# Reading a Charged Helix: Designing a Binder for a GYD Family Protein

Our target poses a mixed chemical problem. Its binding site offers a greasy strip along a helix, but positively charged side chains crowd that strip, with a few acidic ones among them. A binder has to cover the grease and answer the charges at once.

The target is a GYD family protein from a Rhodospirillaceae bacterium, and the sequence here may be one domain of it. Everything I describe, shapes and outcomes alike, is computed; nothing has been measured at the bench.

Target sequence: MATFIMLMNLTDEGIKGIKDAAARRAEAEKILGQLGGEIKASYMTMGSFDRVIVVDFPDGNGMAKFAIALGSRGFARSTTLRAFDTDEAAAIIAGAP

The binder is a 63-residue miniprotein, and its first and second helices face the target.

Starting binder sequence: SEELRQMGKAVYFAVDGLHDFIRKLEKNNDPNSPETKRIREGAEKEIEKLFAVMDRLIELEKQ

Structure prediction before any mutation:
């Protein structure tokens, strides 16, 4: 499993469509599950982003498909980061040429 | 306007928080008990008020 951080901002359409927000969340969770993803954490945030979620996927292909599926609906924009915990980061740094 | 967008986001997150409240309420309690139903219905009424506020914000944006 690989860890990713999604940084999300609501679009105007997403904000105005609040009456459908619960159904949109349920659909997003279904798509996430179909792609083998798992939500590890979800936060409403103040600042440059509106929501931050930490997700695990088997690989980056599932993550990319999820980001495309969410973005195509027009309710949120996202920026995705591949994340490494402290031990993973240490191993990567040690193995760099 | 930026002000109307910020007001809309505040309303959005209040509804999101009430949905999360209802989810936790029904996870931790018998969803069919009269007390749980009464609390859920109160939260749903607050959500409906917030929907009305969003409708007003959308209308104001057109002006």

On the target, Leu10, Ile15, Ile18 and Ala21 supply the grease. Lys16, Lys19, Arg25 and Arg51 bring positive charge, and Asp12, Glu29 and Asp50 bring negative charge. In the starting design, the binder's Tyr12, Phe13, Phe51 and Met54 cover greasy ground, while its Asp20, Asp55 and Glu61 pair with Arg25, Lys19 and Lys16. Each candidate below changes the best design so far, so try guessing before you hear each result.

## Gln6→Arg, Met7→Lys and Lys9→Arg

The first candidate carries three replacements on helix 1. Binder residues Gln6 and Met7 have no steady contact with the target. Lys9 forms a salt bridge with target Asp50 and packs on Ile15.

Predicted binding of the target after these replacements remains comparable, so the starting design stays in place. Arg6 and Lys7 still find no steady partner. Arg9 keeps the Asp50 salt bridge and its side chain gains a hydrogen bond to the backbone of Thr45, but it gives up Ile15. That looks like one contact traded for another.

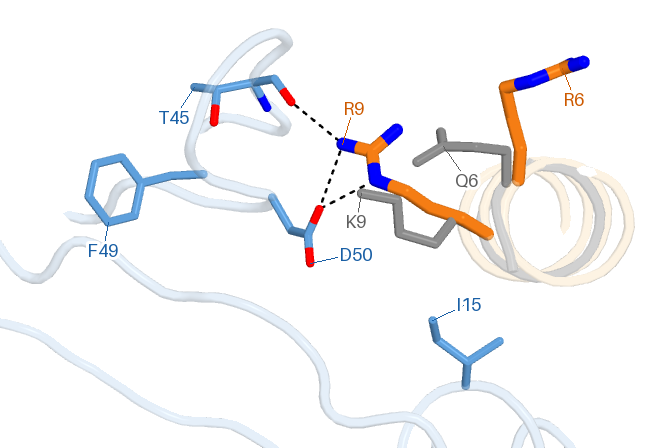
Gln6→Arg and Lys9→Arg, with the old side chains in gray, the new ones in orange, and target residues Ile15, Thr45, Phe49 and Asp50 in blue. Here and below, any dashes link polar atoms that lie close in one sampled model; the text counts only contacts that most of the models share.

## Lys9→Arg alone

Now the same replacement at position 9 stands by itself. The old lysine again bridges to Asp50 and rests on Ile15.

Lys9→Arg is predicted to leave the binder no more and no less sticky toward the target, and it isn't carried forward. Arg9 holds Asp50 and hydrogen-bonds to the backbone of both Thr45 and Asp50, while the Ile15 contact goes. Since both side chains are positive, the main charge pairing probably survives either way.

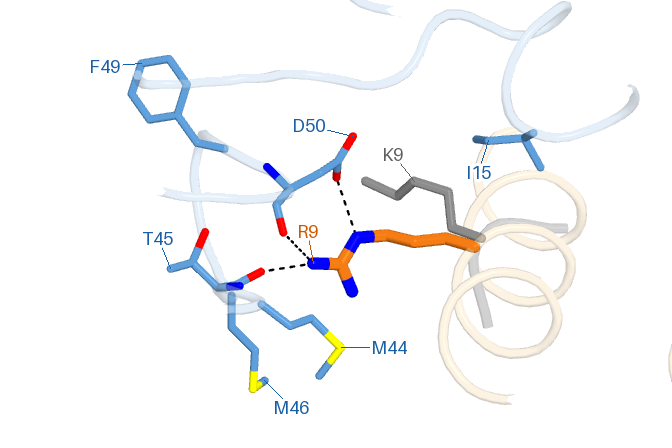
Lys9→Arg, with target residues Ile15, Met44, Thr45, Met46, Phe49 and Asp50.

## Ala43→Val

Ala43 sits on helix 2 of the binder and has no steady contact with the target.

This replacement yields a binder that, by prediction, grips the target just as firmly as the best design so far, which therefore stands. Val43 doesn't reach the target either. Elsewhere, the binder's Arg23 now packs on target Arg25, with no visible benefit. A slightly larger greasy side chain probably matters little where it meets no partner.

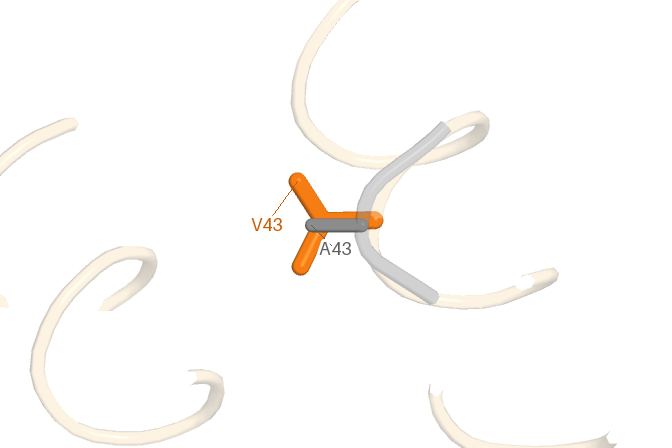
Ala43→Val, where no target residue lies close enough to be drawn.

## Lys9→Arg, Asp16→Ser and Arg56→Lys

This candidate combines three replacements. Lys9 has the contacts we know. Asp16, on helix 1, forms salt bridges with target Arg25 and Arg51. Arg56, on helix 2, has no steady target contact.

Modelled binding remains comparable, and the starting design is kept once more. Arg9 bridges to Asp50 and hydrogen-bonds to the backbone of Thr45. Ser16 only grazes Arg51, and Lys56 touches nothing steadily. Losing the charge at 16 seems to cost little here, though three changes at once can't settle that.

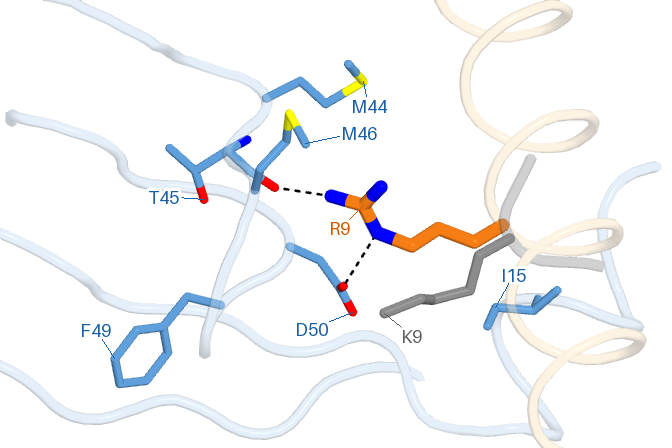
Lys9→Arg, with target residues Ile15, Met44, Thr45, Met46, Phe49 and Asp50.

## Asp16→Ser alone

Here is the cleaner test. Asp16 leaves, and with it the salt bridges to target Arg25 and Arg51.

The computed result is a binder about as sticky toward the target as before, so the replacement isn't adopted. Ser16 makes only slight contact with Arg51. You might expect losing two salt bridges to hurt. One possible reason it doesn't is that the binder's Asp20 still offers Arg25 a negative charge.

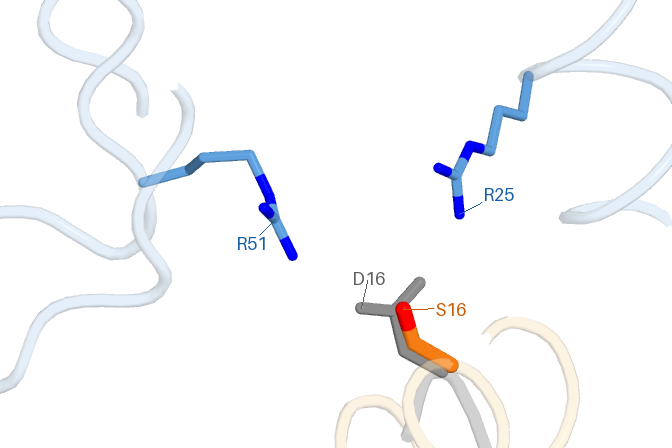
Asp16→Ser, with target residues Arg25 and Arg51.

## Val15→Tyr, Asp16→Ser and His19→Glu

Three helix 1 replacements arrive together. Val15 packs on target Ile18, Asp16 bridges to Arg25 and Arg51, and His19 packs on Ala22.

Compared with the best design so far, this binder is predicted to grip the target more firmly, and it becomes the new best. Tyr15 packs on Ile18 and Ala21, and its side chain hydrogen-bonds to the backbone of Ala22. Ser16 packs on Met44 and hydrogen-bonds to Arg51. Glu19 lies only loosely against Ala22 and Arg25, while Asp20 adds a salt bridge with Arg51. A large aromatic ring with a polar end plausibly suits this patch, but the gain belongs to the group. We know only that Ser16 alone didn't produce it.

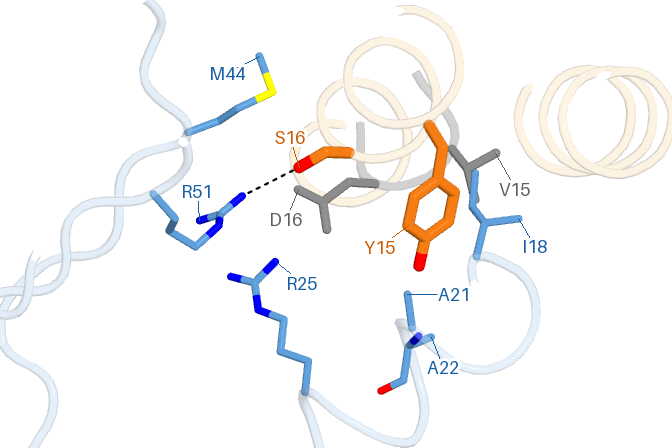
Val15→Tyr and Asp16→Ser, with target residues Ile18, Ala21, Ala22, Arg25, Met44 and Arg51.

## Glu61→Pro

With Tyr15, Ser16 and Glu19 now in place, we turn to helix 2. Glu61 forms a salt bridge with target Lys16.

Binding after Glu61→Pro is expected to deteriorate, and the replacement is dropped. Pro61 has no steady contact with the target. The simplest inference is that an uncharged side chain leaves Lys16 without its acidic partner.

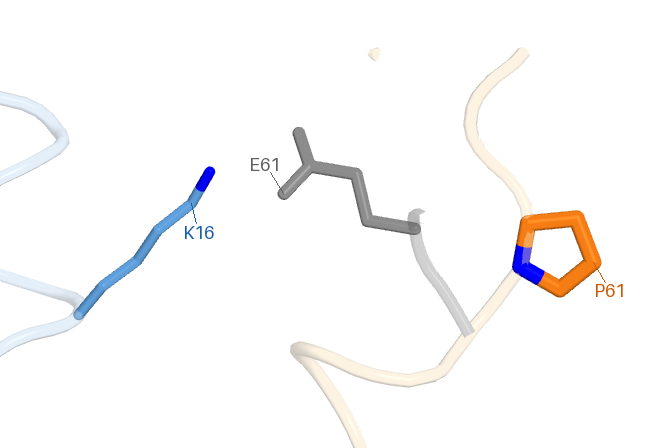
Glu61→Pro, with target residue Lys16.

## Arg5→His, Glu19→Gln and Phe51→Pro

This candidate touches both helices. Arg5 packs on target Asp12, Glu19 lies loosely near Ala22 and Arg25, and Phe51 packs on Ile18 and Lys19.

Together, the replacements are predicted to make the binder far less sticky toward the target, and none is kept. The model no longer places the binder reliably, so there are no new contacts to read. Losing the broad aromatic surface of Phe51 may contribute, but the three effects can't be separated.

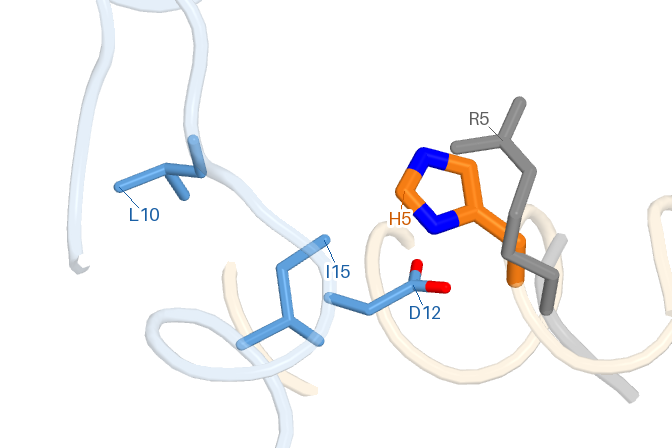
Arg5→His, with target residues Leu10, Asp12 and Ile15.

## Ile58→Tyr

Ile58, on helix 2, packs on target Lys16. The replacement is larger and aromatic.

It yields a binder that, in the model, grips the target less firmly than the best design so far, so Ile58 stays. Tyr58 still packs on Lys16, which means the contacts alone don't explain the loss. Perhaps the bulkier ring fits less comfortably.

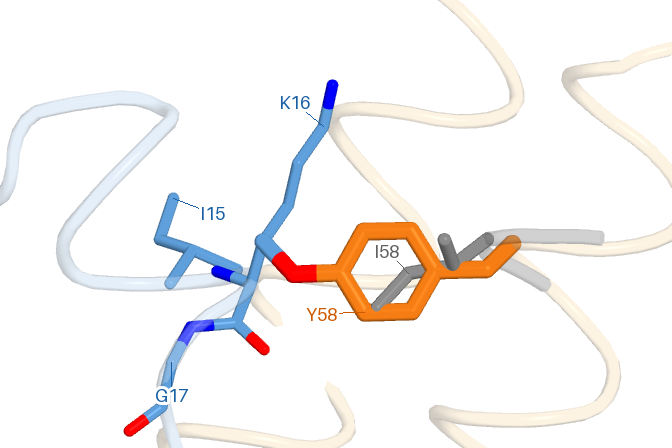
Ile58→Tyr, with target residues Ile15, Lys16 and Gly17.

## Asp20→Trp

Asp20 on helix 1 forms salt bridges with both target Arg25 and target Arg51. The candidate swaps it for a large aromatic residue.

Predicted binding deteriorates, and Asp20 is retained. Trp20 finds no steady contact, and Ser16 loses its hydrogen bond to Arg51. Glu19 does pick up a salt bridge with Arg25, apparently without making good the loss. Between two arginines, a negative charge probably serves better than a neutral ring.

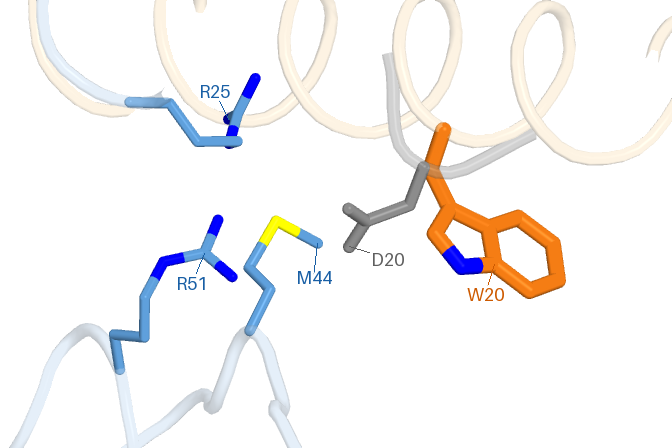
Asp20→Trp, with target residues Arg25, Met44 and Arg51.

## Asp55→Pro

Asp55, on helix 2, forms a salt bridge with target Lys19.

The replacement is computed to leave the binder far less sticky toward the target, and it goes no further. The predicted placement becomes too uncertain to list new contacts. Proline carries no charge to offer Lys19, which may be part of the reason.

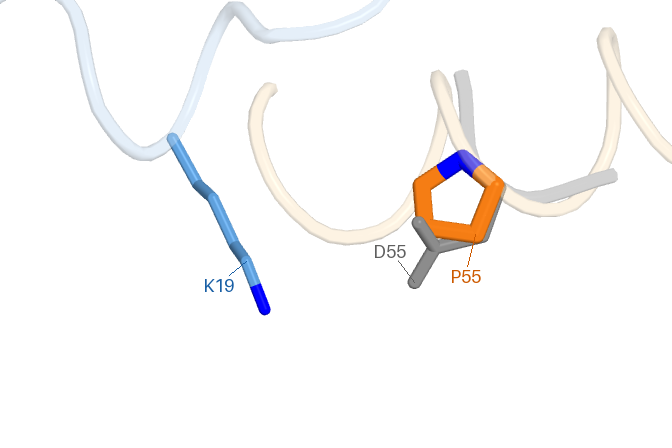
Asp55→Pro, with target residue Lys19.

## Gly8→Met

Gly8 sits on helix 1 and makes only slight contact with target Ile15. Methionine gives this position a long, greasy side chain.

This binder is predicted to grip the target more firmly than the best design so far, and Met8 is carried forward. It now packs on Lys16. The likely reason is size: methionine can cover surface that glycine, with no side chain to speak of, leaves open.

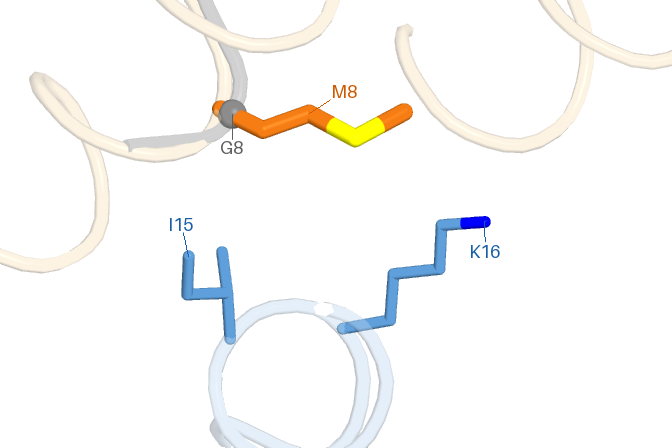
Gly8→Met, with target residues Ile15 and Lys16.

## Tyr15→Phe, Ser16→Leu and Arg23→Gln

Three helix 1 positions change. Tyr15 packs on Ile18 and Ala21 and hydrogen-bonds to the backbone of Ala22. Ser16 packs on Met44 and hydrogen-bonds to Arg51. Arg23 packs on Arg25 despite the like charge, and bridges to target Glu29.

Modelled binding deteriorates, and the earlier residues stay. Phe15 keeps the greasy contacts but loses the hydrogen bond. Leu16 packs on Ala21 and Arg25 instead, and Gln23 only grazes Arg25. Arg5 also trades its salt bridge with Asp12 for one with Asp50. Lost polar contacts are a reasonable suspect, with no way to say which matters most.

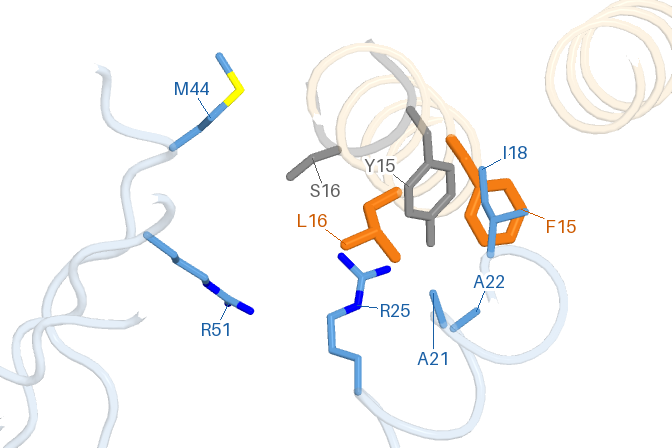
Tyr15→Phe and Ser16→Leu, with target residues Ile18, Ala21, Ala22, Arg25, Met44 and Arg51.

## Glu19→Asp, Arg23→Lys and Glu61→Arg

Glu19 has its loose contact with Ala22 and Arg25, Arg23 its salt bridge with Glu29, and Glu61 its salt bridge with Lys16.

The combination is expected to make the binder far less sticky toward the target, and it is set aside. Asp19 brushes Arg25, and Lys23 sits near Arg25 without the Glu29 bridge. Arg61 finds a new salt bridge with target Asp12, but it no longer offers Lys16 a negative charge. That reversal may weigh heavily, though the trio hides each share.

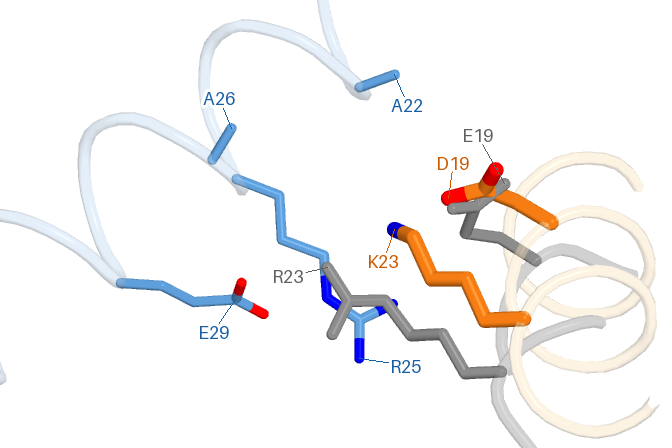
Arg23→Lys and Glu19→Asp, with target residues Ala22, Arg25, Ala26 and Glu29.

## Arg23→Leu

Now position 23 changes alone. Arg23 bridges to Glu29 and packs on Arg25, whose like charge sits close by.

The resulting binder is predicted to grip the target less firmly than the best design so far, so Arg23 remains. Leu23 makes only passing contact with Arg25, and Ser16 loses its packing on Met44. Removing a positive charge near Arg25 might sound helpful, but leucine can't pair with Glu29, and that probably counts for more.

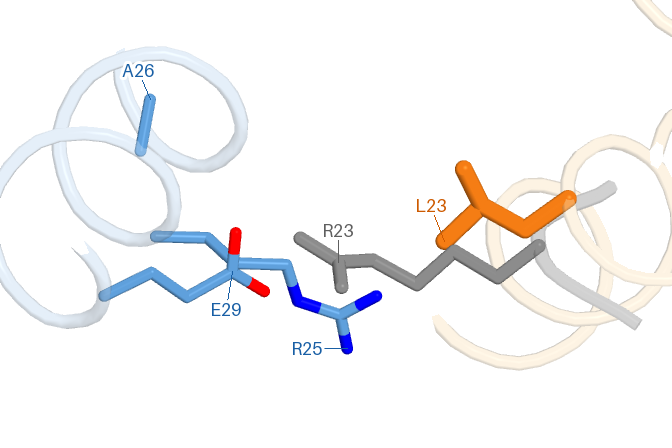
Arg23→Leu, with target residues Arg25, Ala26 and Glu29.

## Met8→Tyr, Glu19→Trp and Asp55→Tyr

This candidate brings in three aromatic residues. Met8 packs on Lys16, Glu19 lies loosely by Ala22 and Arg25, and Asp55 bridges to Lys19.

Computed binding deteriorates badly, and all three are rejected. No dependable placement emerges, so the new contacts stay unknown. Two acidic residues vanish beside a positively charged surface, which is a plausible part of the trouble, but no single replacement can be blamed.

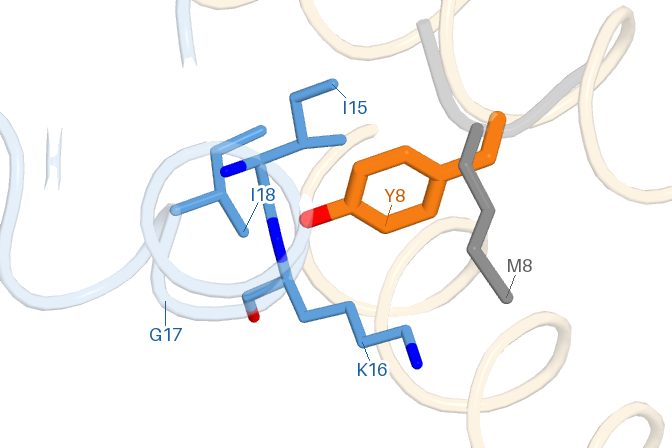
Met8→Tyr, with the variant laid onto the earlier design's pose and target residues Ile15, Lys16, Gly17 and Ile18.

## Lys9→Arg, revisited

We return to position 9, this time with Met8, Tyr15, Ser16 and Glu19 around it. Lys9 packs on Ile15 and bridges to Asp50.

Here the replacement is predicted to make the binder stickier toward the target, and Arg9 joins the best design. It keeps both the Ile15 packing and the Asp50 salt bridge, while Phe13 loses a contact with Met46. These contacts don't explain the gain. In the starting design, though, arginine gave up Ile15, and here it doesn't.

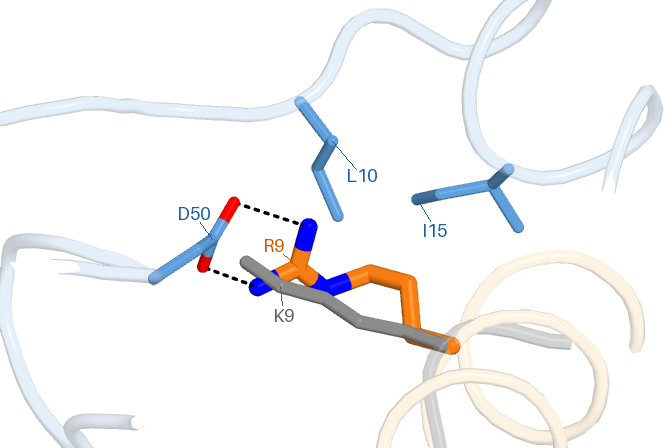
Lys9→Arg, with target residues Leu10, Ile15 and Asp50.

## Glu61→Leu

Glu61 still holds its salt bridge with Lys16, and leucine replaces it with a greasy side chain.

Against the best design so far, this binder is predicted to grip the target far less firmly, so Glu61 stays. The model gives no reliable placement from which to read contacts. As with proline, the missing negative charge opposite Lys16 is the likeliest culprit.

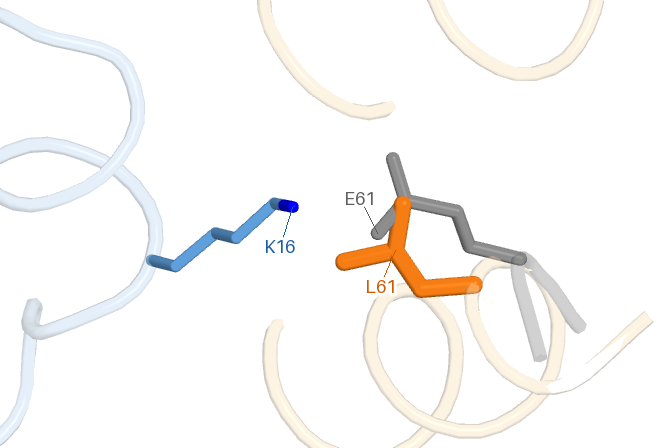
Glu61→Leu, with the variant laid onto the earlier design's pose and target residue Lys16.

## The best design overall

The best design carries Met8, Arg9, Tyr15, Ser16 and Glu19, and is predicted to bind far better than the starting design.

Best binder sequence: SEELRQMMRAVYFAYSGLEDFIRKLEKNNDPNSPETKRIREGAEKEIEKLFAVMDRLIELEKQ

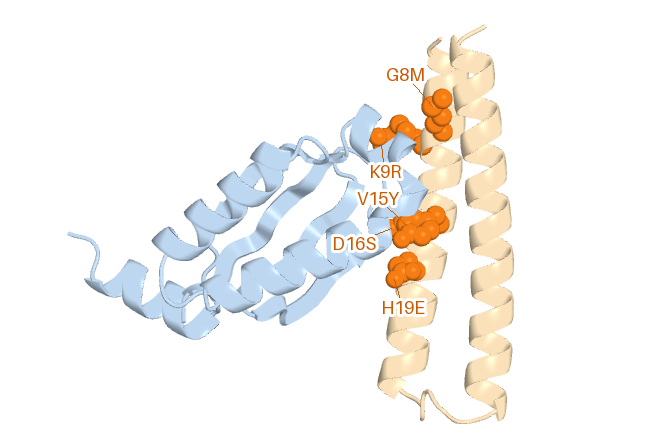
The whole final complex, with the target in pale blue, the binder in pale orange, and the side chains that differ from the start as orange spheres.

## What this target wants from a binder

The predictions favor a greasy core ringed by well-placed charges. In the best design, the binder's Tyr12, Phe13, Phe51 and Met54 cover the target's greasy surface, though none of them was tested alone. Met8 adds useful cover over Lys16. At 58, isoleucine is preferred to tyrosine, so a bigger ring isn't automatically better.

Acidic side chains matter at three binder positions: Asp20 facing Arg25 and Arg51, Asp55 facing Lys19, and Glu61 facing Lys16. Every uncharged replacement tried alone at these positions is predicted to weaken binding. Position 16 is more forgiving, since serine does about as well as aspartate in the starting design.

Positive charge belongs where the target is acidic. Arg23 reaches Glu29, and no substitute tried there helps, alone or in company. Position 9 needs a positive side chain for Asp50, and arginine's advantage over lysine appears only in the later design. Tyr15 looks well suited to its mix of greasy and polar contacts, but it came in with other replacements, so its own share remains open.

What should you avoid? Chiefly, stripping the acids that face the target's lysines and arginines, and judging a replacement apart from its surroundings. Position 9 shows how the same replacement can be neutral in one design and helpful in another.